# Substitutions in a minibinder against (+)-neomenthol dehydrogenase

The starting design is a 70-residue minibinder that lays its third helix and N-terminal segment against (+)-neomenthol dehydrogenase from Maleae, or what may be one domain of it. Every structure and outcome here is a computed prediction, with nothing measured at the bench.

Target: MAEAAKRYAVVTGSNQGIGFGTVKKLAANGIMVVLTSLDEKMGLEAIENLKECGLSDLVVFHQLDVMDPASVASLADFVKTQFGKLDILV

Starting binder: LVIEAESAEEAIKKAYNMLEEDDRAEFLAYVKRKIKEEESEVALMIYFYAFLKAIMRRRAKRAAKKSHHN

Backbone model:
């Protein structure tokens, strides 16, 4: 059976600060979260930090620049192909 | 600022309801333009959220200036 109750979130600007705290809170509540960052290196470092907290199984990284249509299209394609839907935007 | 939505239509409704009346026309004009330009529903949801966030940031900045003026 598919995980019908599973929810998927995109958190904008979330490799550090308030956004990172939001990613942690959502993942702790069982929500699958896309952690986004303009910089791939910083985003992957944030993922490594989440492994230390035991939350990395529910968080994936994807690059996002909301000013760049190609970046937005890439993220949208990722969400569609990997999750099939999006439920939460932060 | 959080939007729970499973479709672009739902995201539009929720973002619209979060906005003050004087910002709603600007948001709707943006929505109409983006729907013509973008076919992906998930991409539209991301764009609408990003635009809502920008409007609300501008409004918060405006409110801070108003409190300084008494």
């Amino acid at each position: 059976m598919a995980e019908a109750a599973k929810r998927y979130a995109v958190v904008t600007g979330s490799n550090q600060g308030i956004g990172f705290g939001t990613v942690k809170k959502l993942a702790a509540n069982g929500i699958m979260v896309v952690l986004t960052s303009l910089d791939e290196k910083m985003g992957l470092e944030a993922i490594e930090n989440l492994k230390e907290c035991g939350l990395s199984d529910l968080v994936v990284f994807h690059q996002l620049d909301v000013m760049d249509p190609a970046s937005v299209a890439s993220l949208a394609d990722f969400v569609k192909t990997q999750f099939g839907k999006l439920d939460i935007l932060v | 600022l959080v939007i729970e939505a499973e479709s672009a239509e739902e995201a539009i409704k929720k973002a619209y309801n979060m906005l003050e009346e004087d910002d709603r026309a600007e948001f709707l004009a943006y929505v109409k333009r983006k729907i013509k330009e973008e076919e992906s529903e998930v991409a539209l949801m991301i764009y609408f959220y990003a635009f809502l966030k920008a409007i609300m940031r501008r409004r918060a900045k405006r409110a801070a200036k108003k409190s300084h003026h008494n």

Along the binder's helix 3, Val42, Met45, Ile46, Tyr47, Tyr49 and Ala50 cover a mostly hydrophobic target surface, and Lys53 hydrogen-bonds to target Thr12. At the N-terminus, binder Ile3 and Ala5 make backbone hydrogen bonds with target Leu89 and Asp87, while binder Glu4 forms a salt bridge with target Arg7. Each step alters the binder, working from the current lead, the best design so far.

Step 1. E6K replaces a glutamate near target Asp87, and V42A trims a valine touching target Ala76, Val79 and Leu86. The double mutation boosts predicted affinity and becomes the current lead. Ala42 now rests on target Lys85, and binder Glu38 forms a salt bridge with target Lys80. Lys6 has no stable partner. Relief of charge repulsion and closer seating of the helix may both contribute.

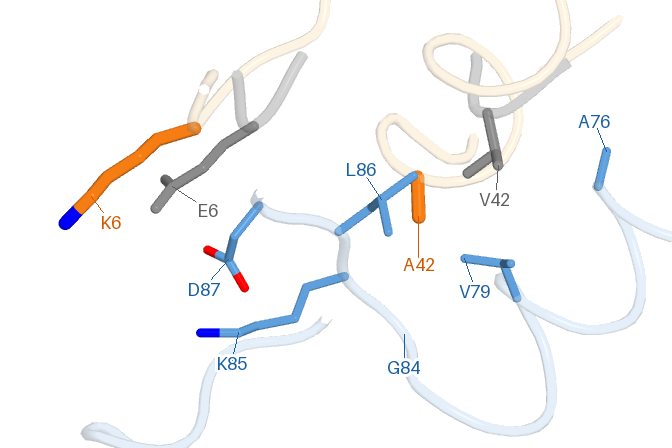
V42A and E6K, with old side chains gray, new ones orange, and target residues including Ala76, Lys85 and Asp87 blue. The close-ups each come from a single predicted structure, whose polar contacts are dashed; some don't hold up in repeat predictions, and the text doesn't count them.

Step 2. A43T enlarges an alanine lying against target Ala76 and Lys80. The change hurts modelled binding. Thr43 keeps only the Ala76 contact, and binder Glu38 loses its salt bridge, suggesting that a branched side chain disturbs a close fit.

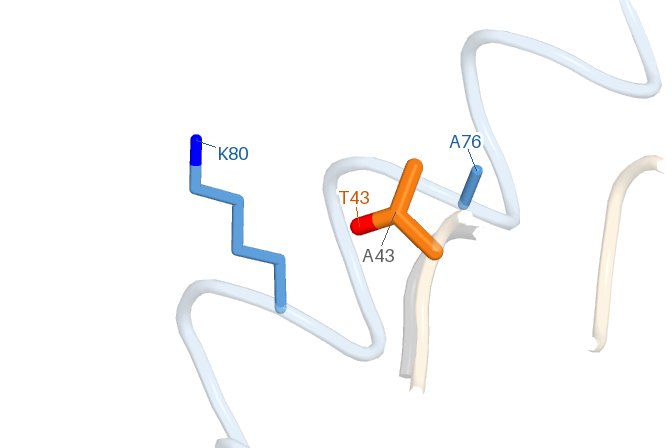
A43T beside target Ala76 and Lys80.

Step 3. I3F alters the residue paired with target Leu89, and Y47D replaces a ring covering target Val72, Ala73 and Ala76. With both made, the binder is expected to bind far worse. No reliable pose emerges. Burying a carboxylate is a plausible cost, as is crowding by the phenylalanine.

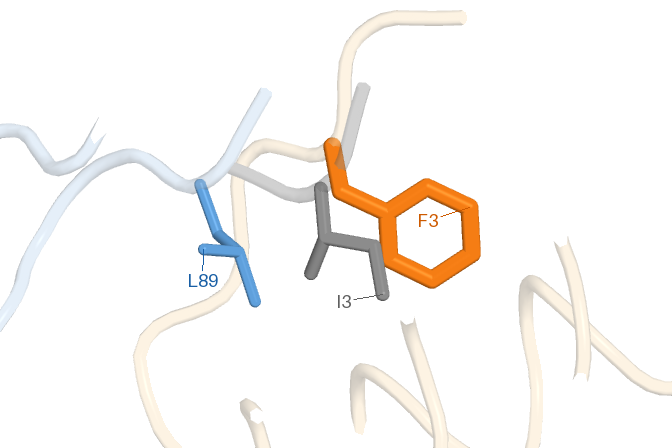
I3F beside target Leu89.

Step 4. L1F changes a residue grazing target Leu89 and Val90, A50L one against target Val66 and Val72, and K53P another on Val66. These mutations severely compromise predicted affinity, and the binder cannot be placed with confidence. Proline probably disrupts helix 3, and leucine may not fit.

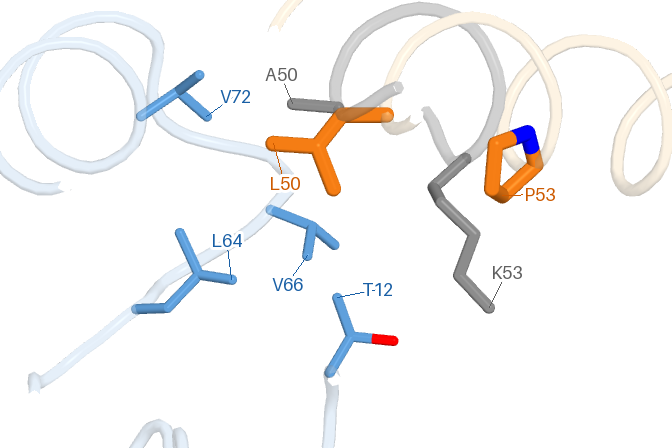
A50L and K53P with target Thr12, Leu64, Val66 and Val72.

Step 5. A43M lengthens the alanine on target Ala76 and Lys80, while I46M replaces an isoleucine nestled among target Val10, Leu75, Ala76, Val79 and Leu86. The changes badly hurt computed binding. The pose is uncertain, but long side chains here could hold the helices apart.

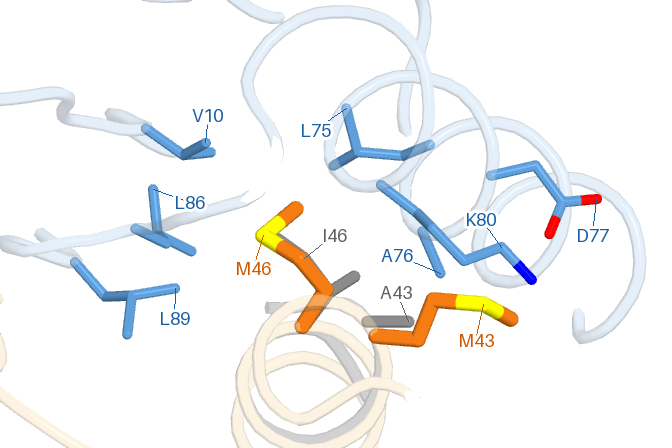
I46M and A43M laid onto the earlier pose, near target Leu75, Ala76, Lys80 and Leu86.

Step 6. V2D puts a charge where valine touches target Val90. The binder is predicted to bind about equally well, so the current lead stays. Asp2 makes no lasting contact, and the backbone bond to target Leu89 passes from binder Ile3 to Ala5. The segment seems able to compensate by slipping register.

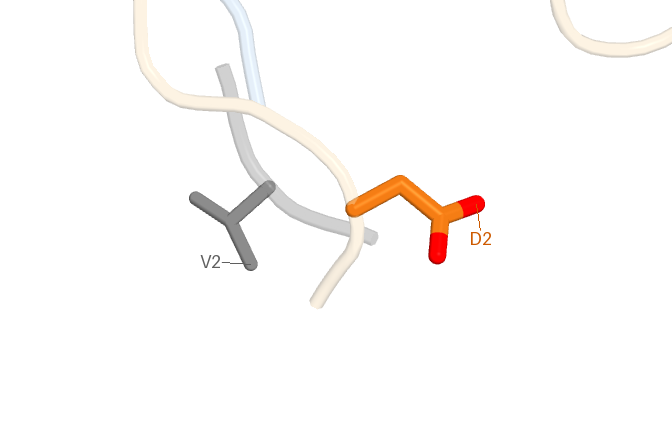
V2D, with the old binder laid onto the new pose and no target residue near enough to draw.

Step 7. I46V shortens the side chain that meets target Val10, Leu75, Ala76, Val79 and Leu86. The mutation boosts predicted affinity and is carried forward. Val46 retains target Leu75, Ala76 and Val79 and gains no partner, so the benefit may come from an easier fit in a tight space.

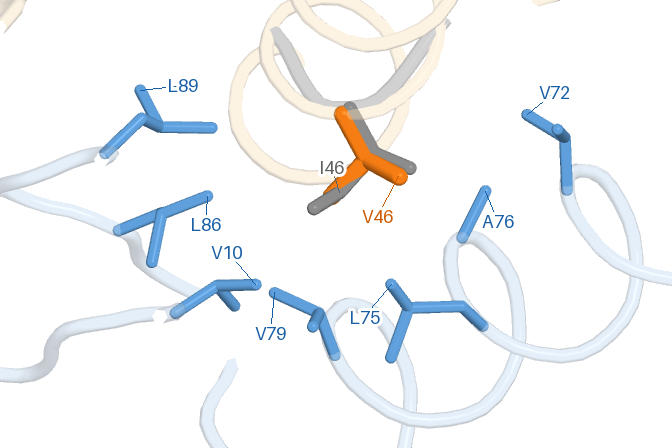
I46V among target Val10, Leu75, Ala76, Val79 and Leu86.

Step 8. R57I replaces an arginine brushing target Val66, and A64G changes an alanine with no regular target contact. The pair helps modelled binding and joins the current lead. Ile57 also just skims Val66, and Gly64 stays free. An unfavorable approach of binder Glu38 to target Asp77 disappears, but the contacts do not clearly explain the gain.

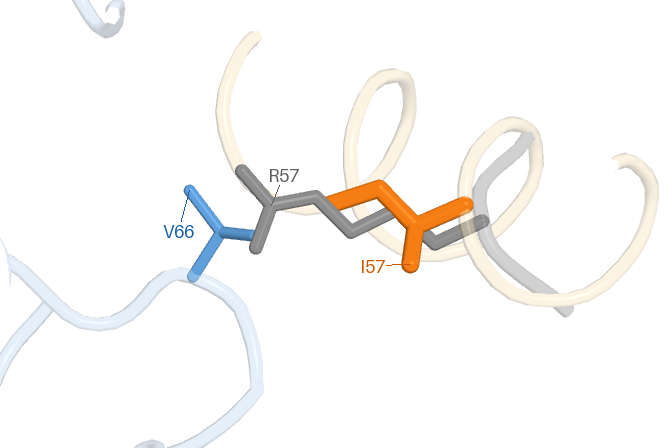
R57I near target Val66.

Step 9. S40D alters the serine on target Lys80, V46F the valine on target Leu75, Ala76 and Val79, and K53L the lysine on target Val66. With these made, the binder is expected to bind much worse. Phe46 reaches more of the target, but binder Met45 loses target Leu86 and Leu89, and binder Ala43 loses target Ala76. The ring may be levering its neighbors away.

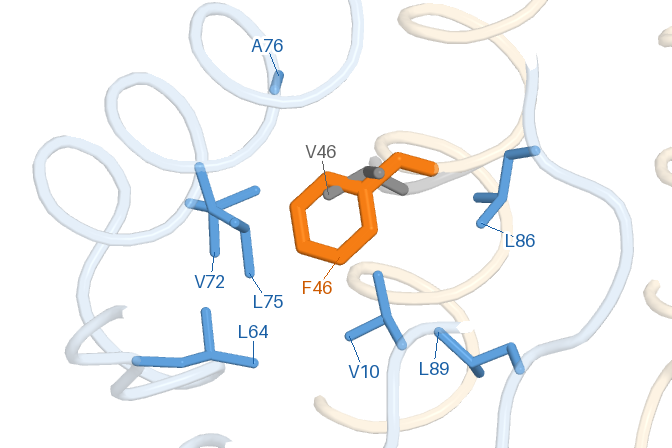
V46F among target Leu64, Val72, Leu75, Leu86 and Leu89.

Step 10. I3V trims the residue paired with target Leu89, A15M extends a helix 1 alanine with no stable contact, and Y47L replaces the ring over target Val72, Ala73 and Ala76. The mutations raise predicted affinity, and all are kept. Val3 preserves the backbone bond and packing, Met15 grazes target Leu89, and Leu47 rests on target Ala76. The contacts single out none of them as the cause.

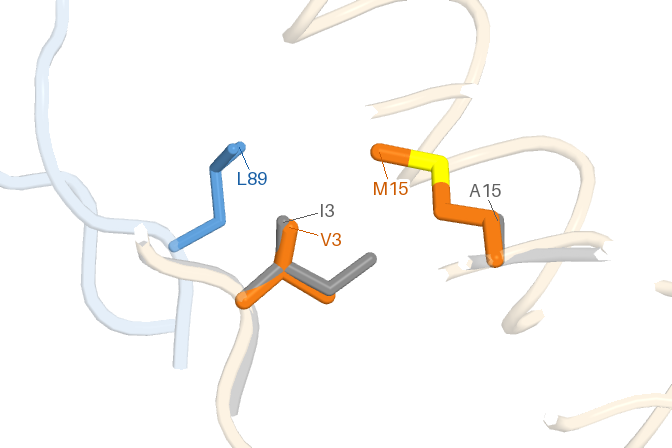
I3V and A15M around target Leu89.

Step 11. A43I adds bulk against target Ala76 and Lys80, and R58D reverses a charge lightly touching target Met67. The changes hurt computed binding. Ile43 keeps its partners, but binder Glu38 loses its salt bridge and binder Leu47 leaves target Ala76. As with threonine, crowding is a likely contributor.

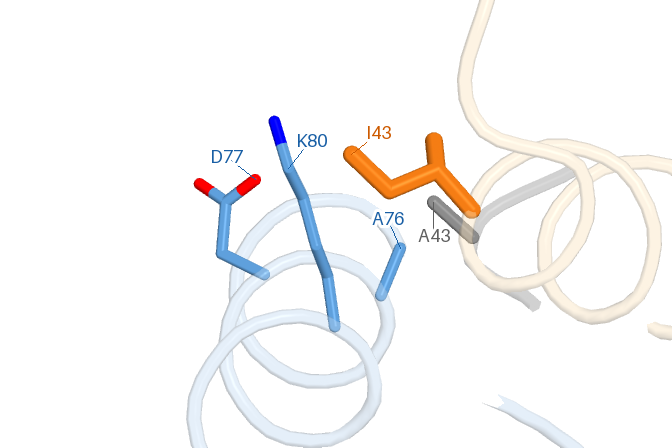
A43I beside target Ala76, Asp77 and Lys80.

Step 12. E4Q alters the residue on target Ile88, A43E the alanine on target Ala76 and Lys80, and Y49E the tyrosine spanning target Thr12, Leu89 and Val90. The resulting binder is predicted to bind far worse and finds no dependable pose. Glu49 would put charge on a largely nonpolar patch, and Glu43 would sit near target Asp77.

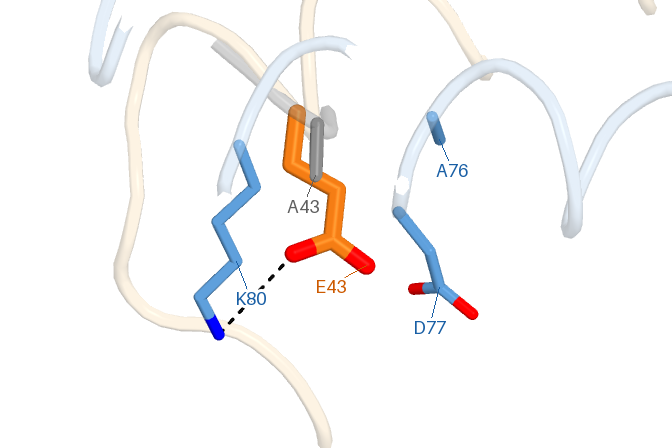
A43E beside target Ala76, Asp77 and Lys80.

Step 13. V3L enlarges the valine on target Leu89, V46L the valine on target Leu75, Ala76 and Val79, and R58Y replaces the arginine skimming target Met67. The mutations compromise predicted affinity. Leu3 keeps its contacts and Tyr58 finds no steady partner, while Leu46 loses target Val79 and binder Ala43 loses target Lys80. That points tentatively to leucine's shape at position 46.

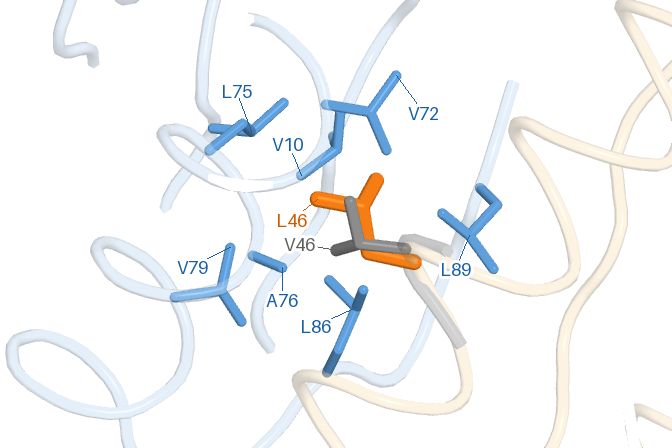
V46L among target Leu75, Ala76 and Val79.

Step 14. V3R puts a charge in the residue paired with target Leu89, and A43Q lengthens the alanine on target Ala76 and Lys80. The changes hurt modelled binding. Gln43 holds its contacts, but the pose shifts: Arg3 leaves Leu89, and binder Ala8 takes over from Ala5 in bonding to target Asp87. Arginine probably suits this hydrophobic strand poorly, though glutamine's bulk may also matter.

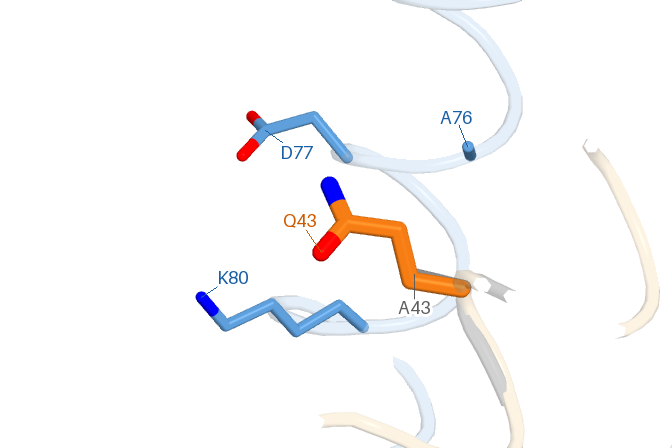
A43Q beside target Ala76, Asp77 and Lys80.

Step 15. A42G removes the methyl group from the residue resting on target Lys85. With it gone, the binder is expected to bind worse. Gly42 makes only glancing contacts, and binder Ala43 loses target Lys80. Alanine likely provides both packing and helix stability that glycine lacks.

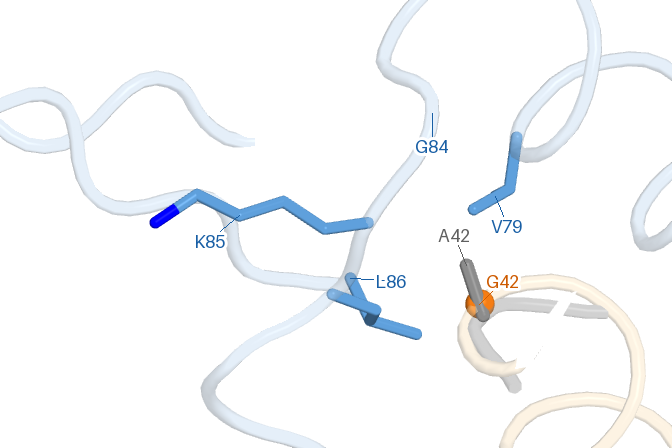
A42G near target Val79, Gly84, Lys85 and Leu86.

Step 16. M15W enlarges the methionine grazing target Leu89, and S40E replaces the serine on target Lys80. The mutations sharply reduce predicted affinity. Trp15 settles on Leu89 and Glu40 stays on Lys80, but binder Val3 and Met45 lose their packing on target Leu89 and Leu86, respectively. Tryptophan may displace them, or serine may better suit the turn into helix 3.

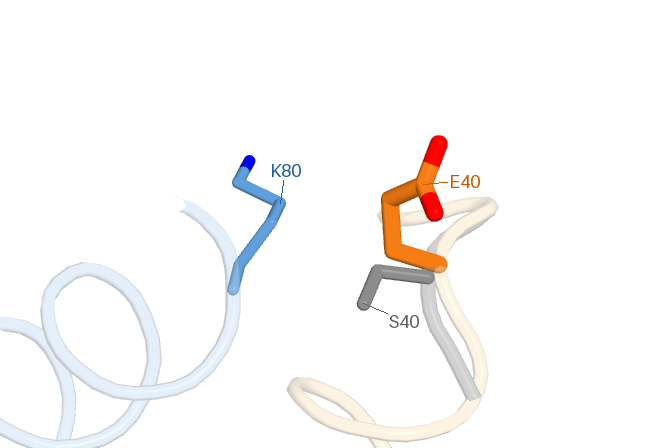
S40E beside target Lys80.

Step 17. E4L replaces the glutamate on target Ile88, and Y49T shrinks the tyrosine across target Thr12, Leu89 and Val90. The changes greatly hurt computed binding. Leu4 still meets Ile88, whereas Thr49 reaches only Leu89. The lost ring is the likelier cause, even though binder Lys53 regains its hydrogen bond to target Thr12.

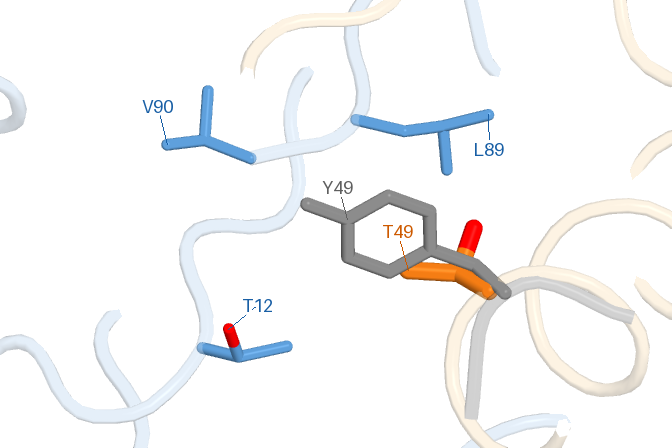
Y49T with target Thr12, Leu89 and Val90.

Step 18. A50K replaces the alanine against target Val66 and Val72, and I57T the isoleucine now lying on target Met67. With both made, the binder is predicted to bind far worse. There is no trustworthy pose, but lysine would bring bulk and charge to a close nonpolar contact.

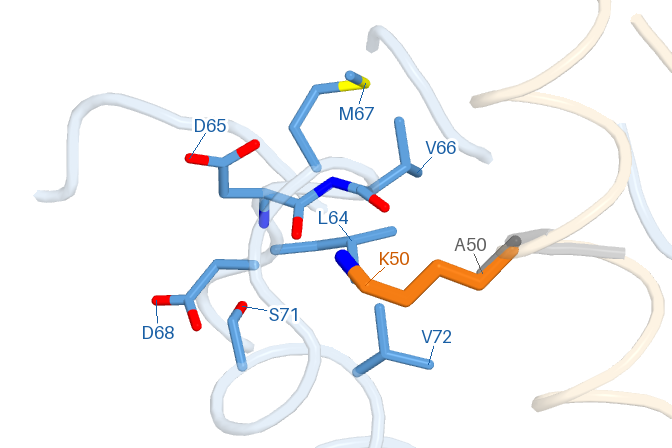
A50K laid onto the earlier pose, near target Val66, Met67 and Val72.

Step 19. A50M extends the alanine on target Val66 and Val72, and K53A truncates the lysine on Val66. The mutations strongly compromise predicted affinity. Met50 reaches target Thr12, Leu64 and Val72, but neither new residue holds Val66, and binder Tyr49 loses Thr12. Even an uncharged long side chain seems to intrude here, although the missing lysine could contribute.

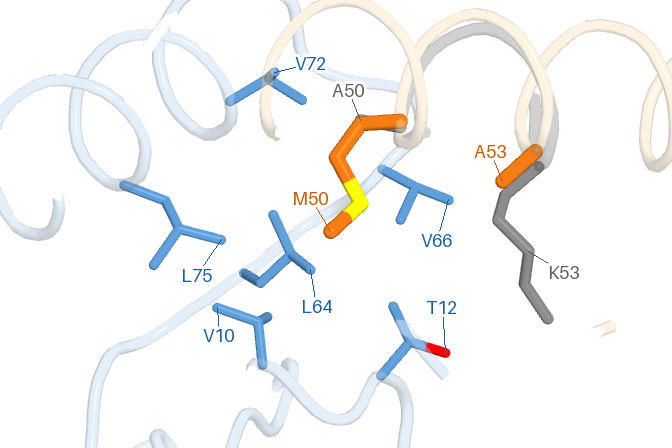
A50M and K53A with target Thr12, Leu64, Val66 and Val72.

The best design is the one from step 10, carrying I3V, E6K, A15M, V42A, I46V, Y47L, R57I and A64G. It is predicted to bind far better than the start, with a confidently modelled interface.

Final binder: LVVEAKSAEEAIKKMYNMLEEDDRAEFLAYVKRKIKEEESEAALMVLFYAFLKAIMIRRAKRAGKKSHHN

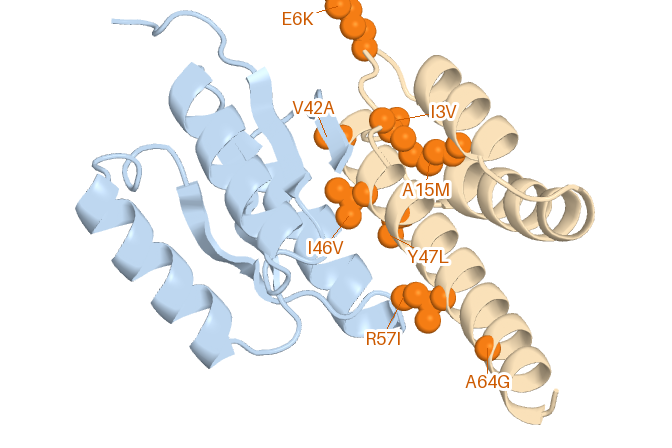
The final complex, with the target pale blue, the binder pale orange, and side chains that differ from the start as orange spheres.

The predictions favor a binder helix that sits close to the target on small side chains: alanine at 42, 43 and 50, and valine at 46. Single substitutions support alanine over glycine at 42, alanine over threonine at 43, and valine over isoleucine at 46; the other preferences rest on combined changes. Larger residues flank this core, with binder Met45 on target Leu86 and Leu89, Tyr49 across target Thr12, Leu89 and Val90, Leu47 on target Ala76, and Lys53 and Ile57 on target Val66 and Met67.

At the edges, they favor backbone pairing from binder positions 3 and 5, a compact hydrophobic residue at 3, no acid at 6, and Glu38 and Ser40 beside target Lys80. Binder position 2 tolerates aspartate. Designs fare worse in prediction when they add bulk at 43, 46 or 50, lose the ring at 49, put acids at 40, introduce proline into helix 3, or bring charge onto the hydrophobic face.